# Editing an antibody against a tail assembly chaperone

The target was a tail assembly chaperone from Stappiaceae, or possibly one domain of it. An antibody Fv was modelled against a mostly helical site on its surface, where hydrophobic side chains lay among charged ones and a few loop residues.

Target sequence: MSQKTTPVELTLEEPVEHGGKTFDKLTFARKRKVRDLVAADDYKSILQKTGAVYASMAGVPAEVILDLDADDYANLEEQVAPLMGKSWEDVKMGFLTEEAASYGMQTAVQAELAKRAKASD

Starting antibody: VH: EVQLVQSGAEVKKPGSSVKVSCKASGGKSKFPLYSWVRQAPGQGLEWMGAILQPLNVANYAQKFQGRVTITADESTSTAYMELSSLRSEDTAVYYCARELLLSREQNYWGQGTLVTVSS VL: NFMLTQPHSVSESPGKTVTISCTRSSGSFGSEFVQWYQQRPGSAPTTVIYERNKRGSGVPDRFSGSIDSSSNSASLTISGLKTEDEADYYCQSPDIELQEPIFGGGTKLTVL

The predicted pose of the binder on its target:
Amino acid sequence: MSQKTTPVELTLEEPVEHGGKTFDKLTFARKRKVRDLVAADDYKSILQKTGAVYASMAGVPAEVILDLDADDYANLEEQVAPLMGKSWEDVKMGFLTEEAASYGMQTAVQAELAKRAKASD
Amino acid sequence: EVQLVQSGAEVKKPGSSVKVSCKASGGKSKFPLYSWVRQAPGQGLEWMGAILQPLNVANYAQKFQGRVTITADESTSTAYMELSSLRSEDTAVYYCARELLLSREQNYWGQGTLVTVSS
Amino acid sequence: NFMLTQPHSVSESPGKTVTISCTRSSGSFGSEFVQWYQQRPGSAPTTVIYERNKRGSGVPDRFSGSIDSSSNSASLTISGLKTEDEADYYCQSPDIELQEPIFGGGTKLTVL
């Protein structure tokens, strides 16, 4: 039987207004799924992509996450980390690699990440 | 607020090298990107290269490949650009800029460093 | 490999609206970012537009960015033109094949 995760509830220090609603709490009641990654496809930057994944998990519009106070966002990342799975850091590095193309860094970043992956084996 | 302070103006002879520093203060970022852009007198902006921390990976514009080296010191929040085999056409203002990839607000630019190459 | 073509200069009167174009010579902008930088005489550049259409910190809402896919052109629009808007303006977008950010040639805006 899989009673595997405790929901993560975050009370926001700075509530977010969106669409005529006030968001003062976010609830993450499940682990990240492949469908949550599809939400990132609409965005290019690492911040927008990661925010869209969190929003998909919390069942809120992406704008709610993107409009969070910076300290609330940092707290969100710390508290939801157990729900994101072992591959989440690799997924974020993939987002970084995509954005790095905009700055002429994609090939260099890809090579360094591949080098580090081999070294940790 | 992020502030970028660059080293002072330099006068160099042809064939020598110059190393310009760029010290950042303020701003939070897991992935600071330091870019170097130059501007010859009366000319437009020209990208030279960039370095991304903490990975310490650099990439250079094809035009400067082999003459430019960009490094960074994470402990002092300082990026460096070294240009070798200087010629008179390298006379320019050299700017650093810092992107805050995860916080994604805007580039911050240093004040510029005038490098004059003359005999 | 592409170039970003900007008009060399544009001029307009205070209170009016000006649009500065940035045309990509080959391939489309697609979903790539486009930045706009302002450089006043004797000063370092500052960011006025990032991520295609977002204003930089402290930039008045009379500055706006847009992309028109039919003309393969990005635009910086300045409404309610003020004398302090007199500056050089540069667009920038990445060339993914070269792995280089490409700057436009710059546009001198004169406010008459």

All structures here were computed, and each edit's effect on binding was judged from the modelled interface, with nothing measured. Numbering runs sequentially along each chain rather than by an antibody scheme. Antibody residues are marked heavy or light, and all others belong to the target.

## Heavy L102Y

The first edit, heavy L102Y in CDR-H3, was expected to enhance affinity greatly. Leucine had rested against target I46 alone. Tyrosine kept that contact, reached L47, T50, Y73 and E77, and formed hydrogen bonds with the last two. Its ring and polar tip probably suited this mix of oily and polar helix surfaces. The edit was carried forward.

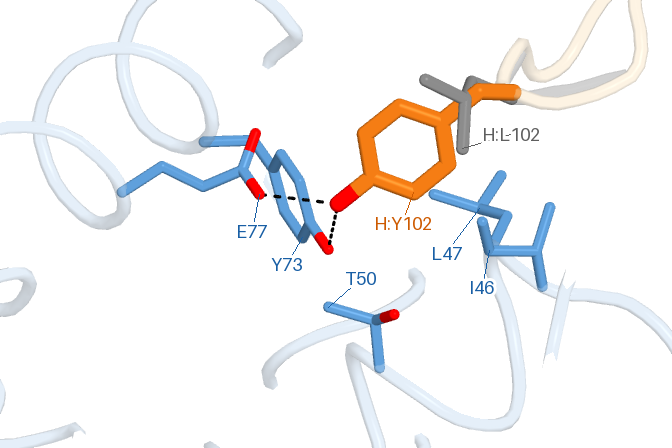
Heavy L102Y, with the old side chain in gray, the new one in orange, and target I46, L47, T50, Y73 and E77 in blue. Each close-up shows one of several predicted models, with close polar atoms joined by dashes; the text counts only contacts that most of the models share.

## Light F33G

Against the best design so far, light F33G in CDR-L1 was expected to reduce affinity sharply. Phenylalanine had lain against target K44 and S102, whereas glycine held no lasting contact. Heavy Y102 also lost its contact with T50 and its hydrogen bond to Y73, suggesting that the missing ring mattered beyond its own neighborhood.

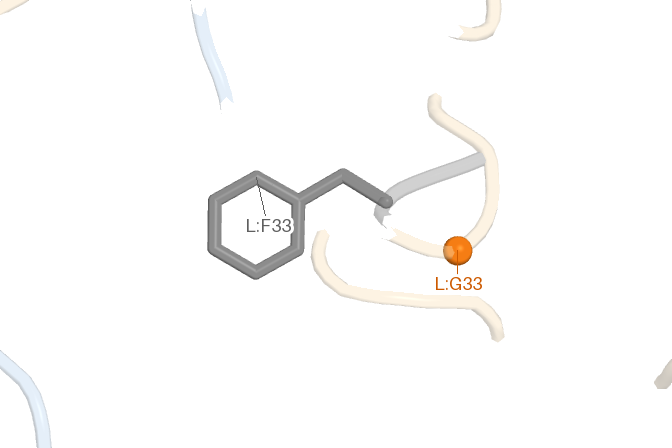
Light F33G, with the old binder laid onto the new pose and no target residue near enough to draw.

## Heavy V57I

A large drop in affinity was predicted for heavy V57I in CDR-H2. Isoleucine kept valine's contacts with target A108, V109 and E112 and added M105. Nearby, however, heavy L55 came away from L113. The extra carbon may have disturbed how the loop sat along the helix.

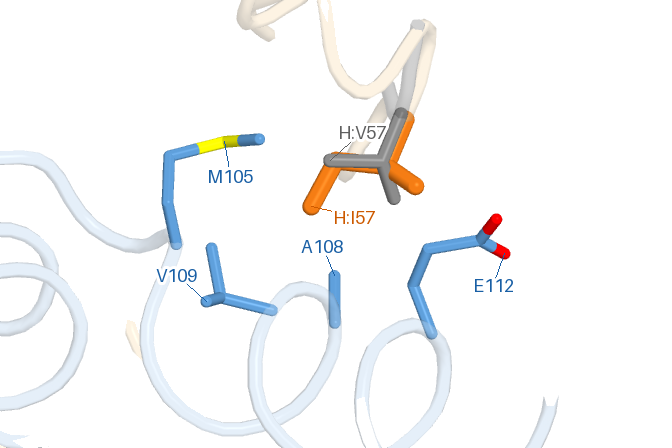
Heavy V57I beside target M105, A108, V109 and E112.

## Light F33D

Light F33D was expected to reduce affinity substantially. Aspartate might seem a natural partner for target K44, but it formed no salt bridge and only grazed S102. As with glycine, the likely cost was the broad surface that phenylalanine had offered both residues.

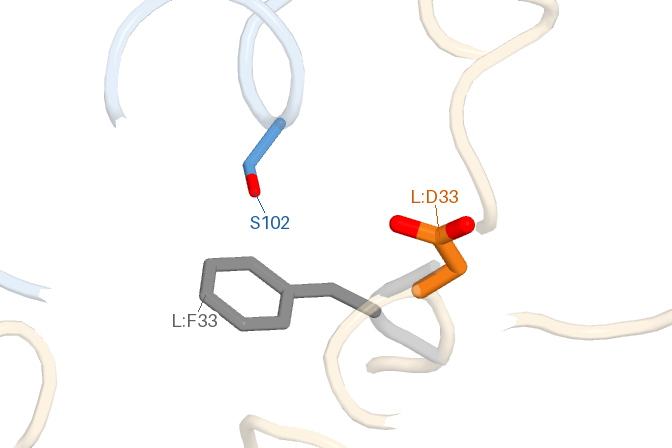
Light F33D near target S102, with the old binder laid onto the new pose.

## Heavy Y102F

With heavy Y102F, expected affinity fell steeply. Removing the hydroxyl eliminated the hydrogen bonds to target Y73 and E77, and the ring now touched only I46 and K92. This design isolated tyrosine's polar tip, which apparently helped hold the ring in its wider set of contacts.

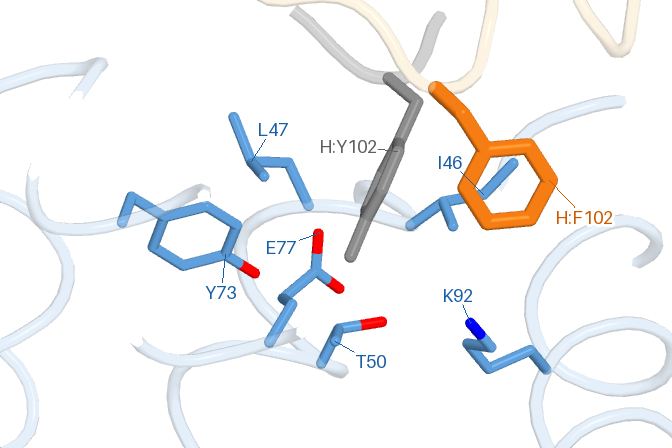
Heavy Y102F among target I46, L47, T50, Y73, E77 and K92.

## Light P94Y

In CDR-L3, light P94Y was expected to reduce affinity greatly. Tyrosine retained proline's contact with target S102 and added Y103. Meanwhile, light E32 lost its salt bridge to K44, light F33 left the same lysine, and light I96 left A101. Making room for the ring seems to have displaced its neighbors.

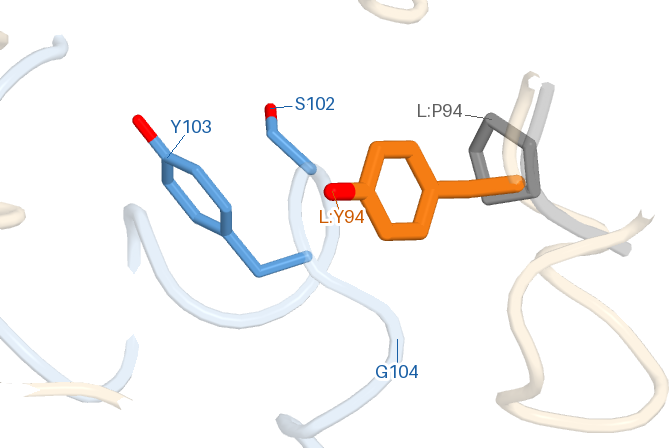
Light P94Y with target S102, Y103 and G104, the old binder overlaid on the new pose.

## Heavy A50L

The design carrying heavy A50L in CDR-H2 had far lower predicted affinity. Alanine had just brushed target M105. With leucine, the antibody could not be placed reliably, so there were no trustworthy new contacts to explain the result.

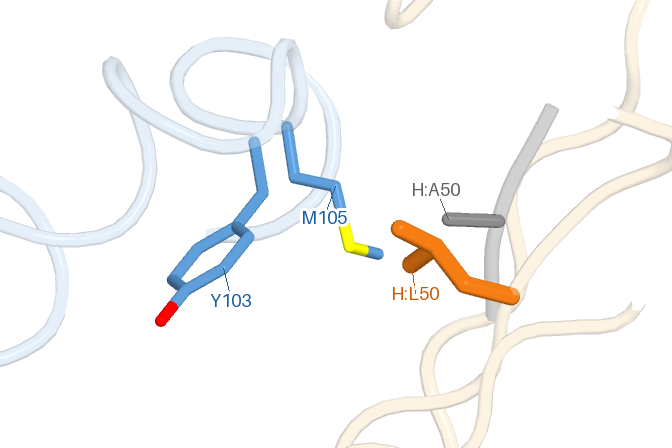
Heavy A50L with target Y103 and M105.

## Heavy V57L

Heavy V57L was expected to reduce affinity severely. Leucine met the same target residues as valine, A108, V109 and E112, but heavy L55 lost V109 and L113, and heavy L33 lost M105. Both larger replacements thus loosened heavy L55, suggesting that valine's compact size let the whole loop settle.

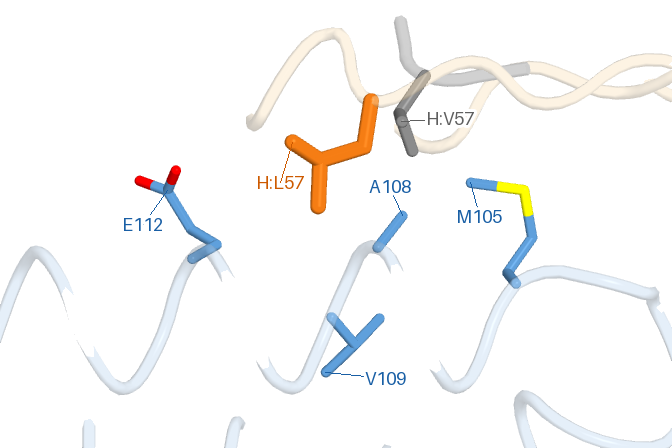
Heavy V57L beside target M105, A108, V109 and E112.

## Heavy A50Y

Predicted affinity dropped a long way with heavy A50Y. In place of alanine's faint contact with target M105, tyrosine pressed against Y103, and the antibody adopted a different pose. Together with the leucine design, this implied little room for bulk here.

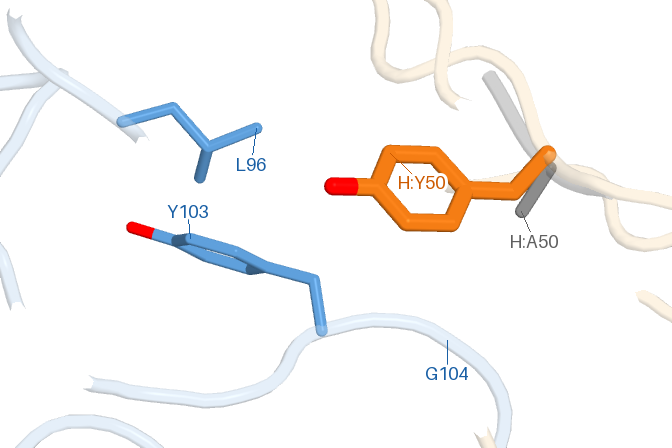
Heavy A50Y with target L96, Y103 and G104, the old binder overlaid on the new pose.

## Heavy L52I

The CDR-H2 edit heavy L52I was expected to reduce affinity. Isoleucine kept leucine's contact with target L96 and gained M105. However, heavy L33 lost its contact with M105, and light Q99 lost a hydrogen bond to that residue's backbone. Moving the side chain's branch may have traded useful contacts for a poorer one.

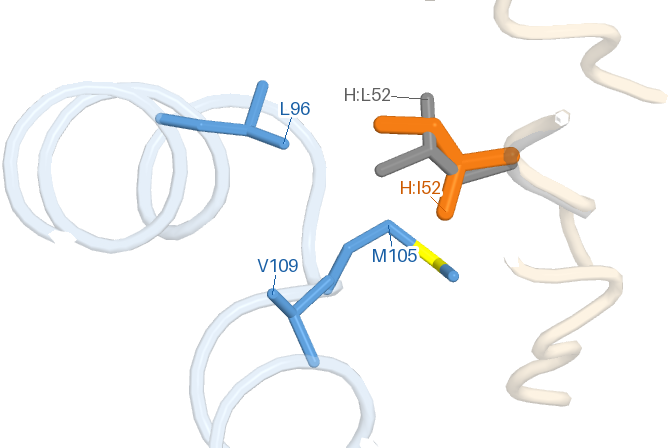
Heavy L52I near target L96, M105 and V109.

## Heavy L33M

For heavy L33M in CDR-H1, the prediction was a large loss of affinity. Leucine had spanned target Y103 and M105, while methionine touched only Y103. Heavy N59 picked up M105, but this apparently could not replace the fit of the branched leucine.

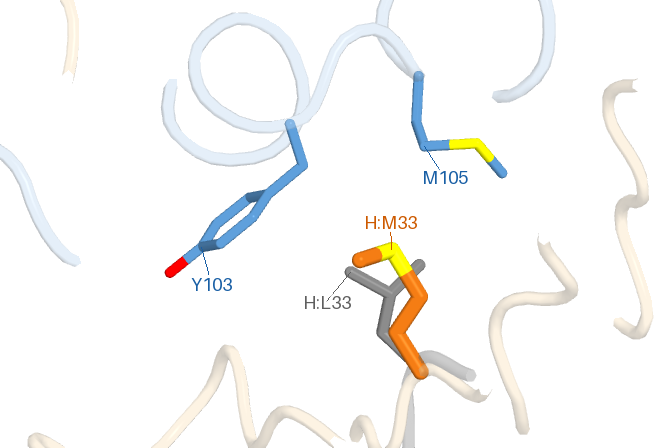
Heavy L33M beside target Y103 and M105.

## Heavy L33V

Heavy L33V was also expected to reduce affinity greatly. The shorter valine kept target Y103 but missed M105. Heavy E99 gained a hydrogen bond to Y103, while heavy L55, L101 and Y102 each lost an interaction. Both replacements pointed to leucine having the shape to reach two target residues at once.

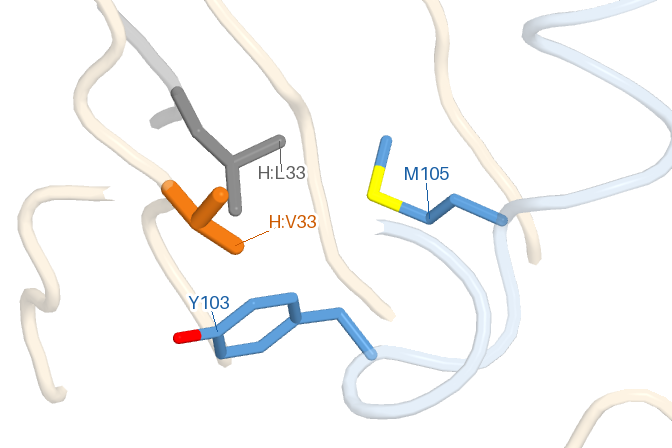
Heavy L33V beside target Y103 and M105.

## Light K54T

Light K54T in CDR-L2 was expected to leave affinity about unchanged. Lysine had only skimmed target Q48, and threonine made no persistent contact, so little seemed to be at stake. The edit was not kept.

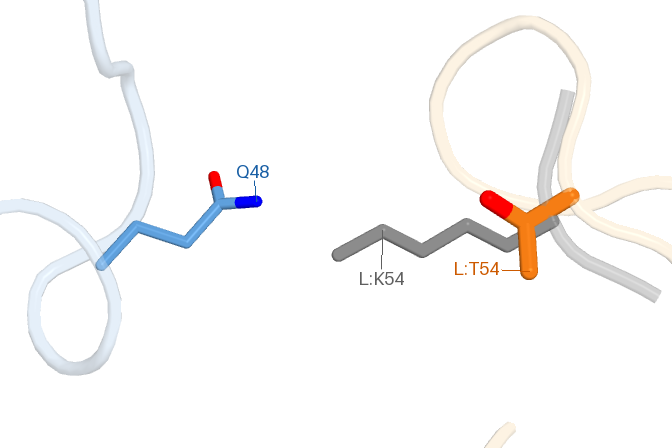
Light K54T near target Q48.

## Light P94M

Light P94M brought a steep decline in expected affinity. Methionine exchanged proline's contact with target S102 for Y103 and G104, and heavy Y102 lost both its hydrogen bonds. As with tyrosine, replacing the compact, rigid proline appeared to unsettle other parts of the interface.

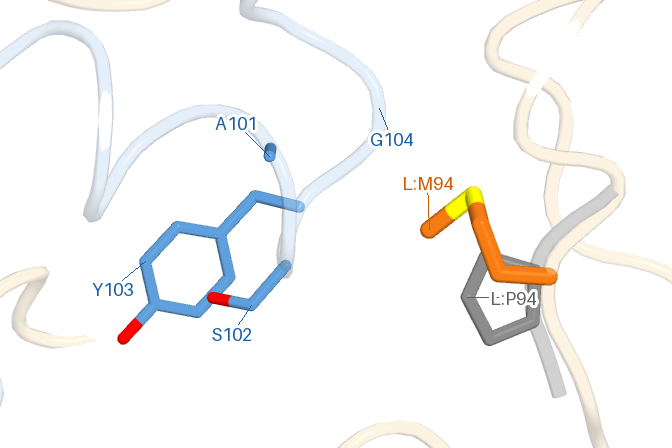
Light P94M with target A101, S102, Y103 and G104, the old binder overlaid on the new pose.

## Light I96D

The CDR-L3 edit light I96D was expected to reduce affinity sharply. Isoleucine had covered target A101, whereas aspartate found no stable partner. Light Q99 also rearranged its contacts. A charged carboxylate was probably a poor match for alanine's small nonpolar surface.

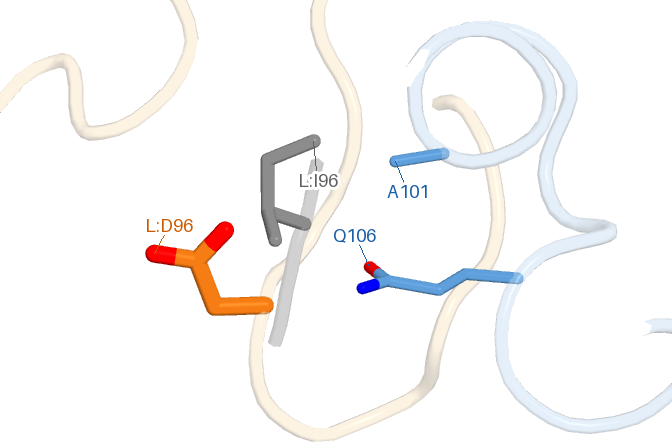
Light I96D near target A101 and Q106.

## Heavy R104Q

The CDR-H3 edit heavy R104Q was expected to enhance affinity. Arginine had leaned on target L47 and hydrogen-bonded to the backbone of L66. Glutamine bonded instead to the backbone of L68, in a loop that may suit a shorter, neutral side chain.

Light F33 gained target Y103, but heavy L52 lost L96, heavy L101 lost target E99, and heavy Y102 lost its hydrogen bond to Y73. The contacts therefore explained the gain only in part. This became the best design so far.

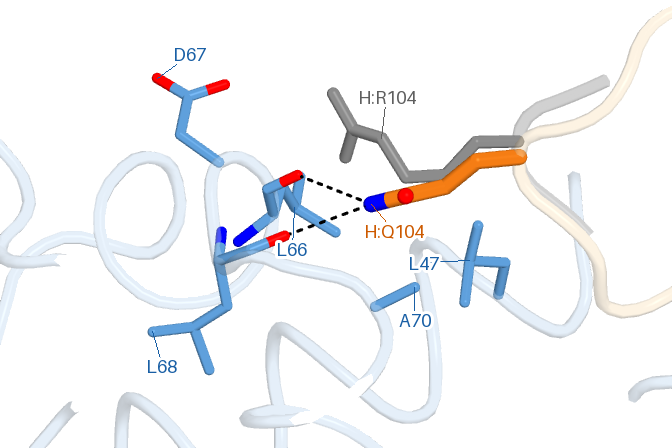
Heavy R104Q among target L47, L66, D67, L68 and A70.

## Heavy L101V

Made on that design, heavy L101V in CDR-H3 was expected to reduce affinity greatly. Leucine had bridged target L96 and Y103, but valine reached only Y103, and light F33 lost its own contact with that ring. Valine was probably too short to span the gap.

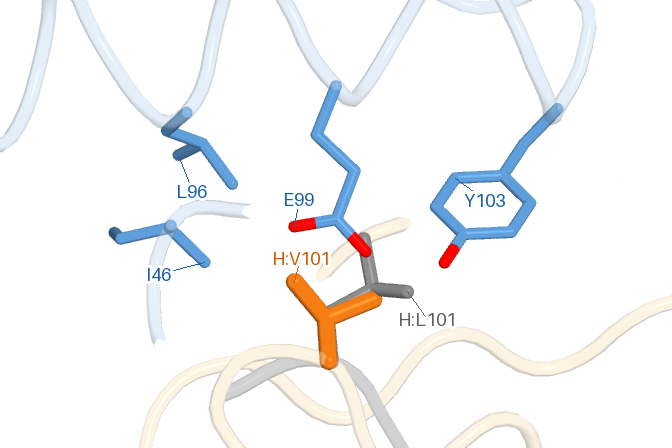
Heavy L101V with target I46, L96, E99 and Y103.

## The final design

The best design overall combined heavy L102Y and heavy R104Q. Its interface was modelled with confidence, and its expected affinity was far above that of the start.

Final antibody: VH: EVQLVQSGAEVKKPGSSVKVSCKASGGKSKFPLYSWVRQAPGQGLEWMGAILQPLNVANYAQKFQGRVTITADESTSTAYMELSSLRSEDTAVYYCARELLYSQEQNYWGQGTLVTVSS VL: NFMLTQPHSVSESPGKTVTISCTRSSGSFGSEFVQWYQQRPGSAPTTVIYERNKRGSGVPDRFSGSIDSSSNSASLTISGLKTEDEADYYCQSPDIELQEPIFGGGTKLTVL

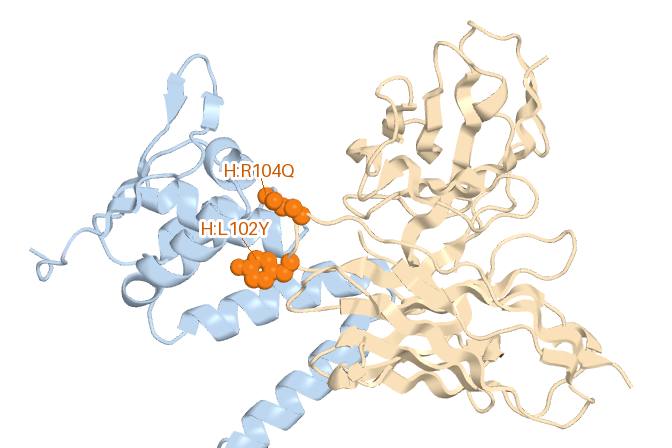
The final complex, with the target in pale blue, the binder in pale orange, and side chains that differ from the start as orange spheres.

## What this target wants from a binder

The predictions favored a CDR-H3 that paired packing with hydrogen bonds. Tyrosine at heavy 102 outdid leucine and phenylalanine, finally lying against target I46, L47, T50 and K92 and bonding to T50 and E77. At heavy 104, glutamine directed at the target backbone was preferred to arginine.

Around target Y103, they favored hydrophobic side chains with enough reach: leucine at heavy 33 and heavy 101, phenylalanine at light 33, and isoleucine at light 96. Leucine was also preferred to isoleucine at heavy 52. Compact residues fared best at three other positions: alanine at heavy 50, valine at heavy 57 and proline at light 94.

The predictions argued against enlarging those compact residues, shortening the hydrophobic ones, or putting aspartate at light 33 or light 96. They also gave little reason to trust an added contact on its own, since several edits that touched more of the target cost their neighbors contacts and lowered expected affinity.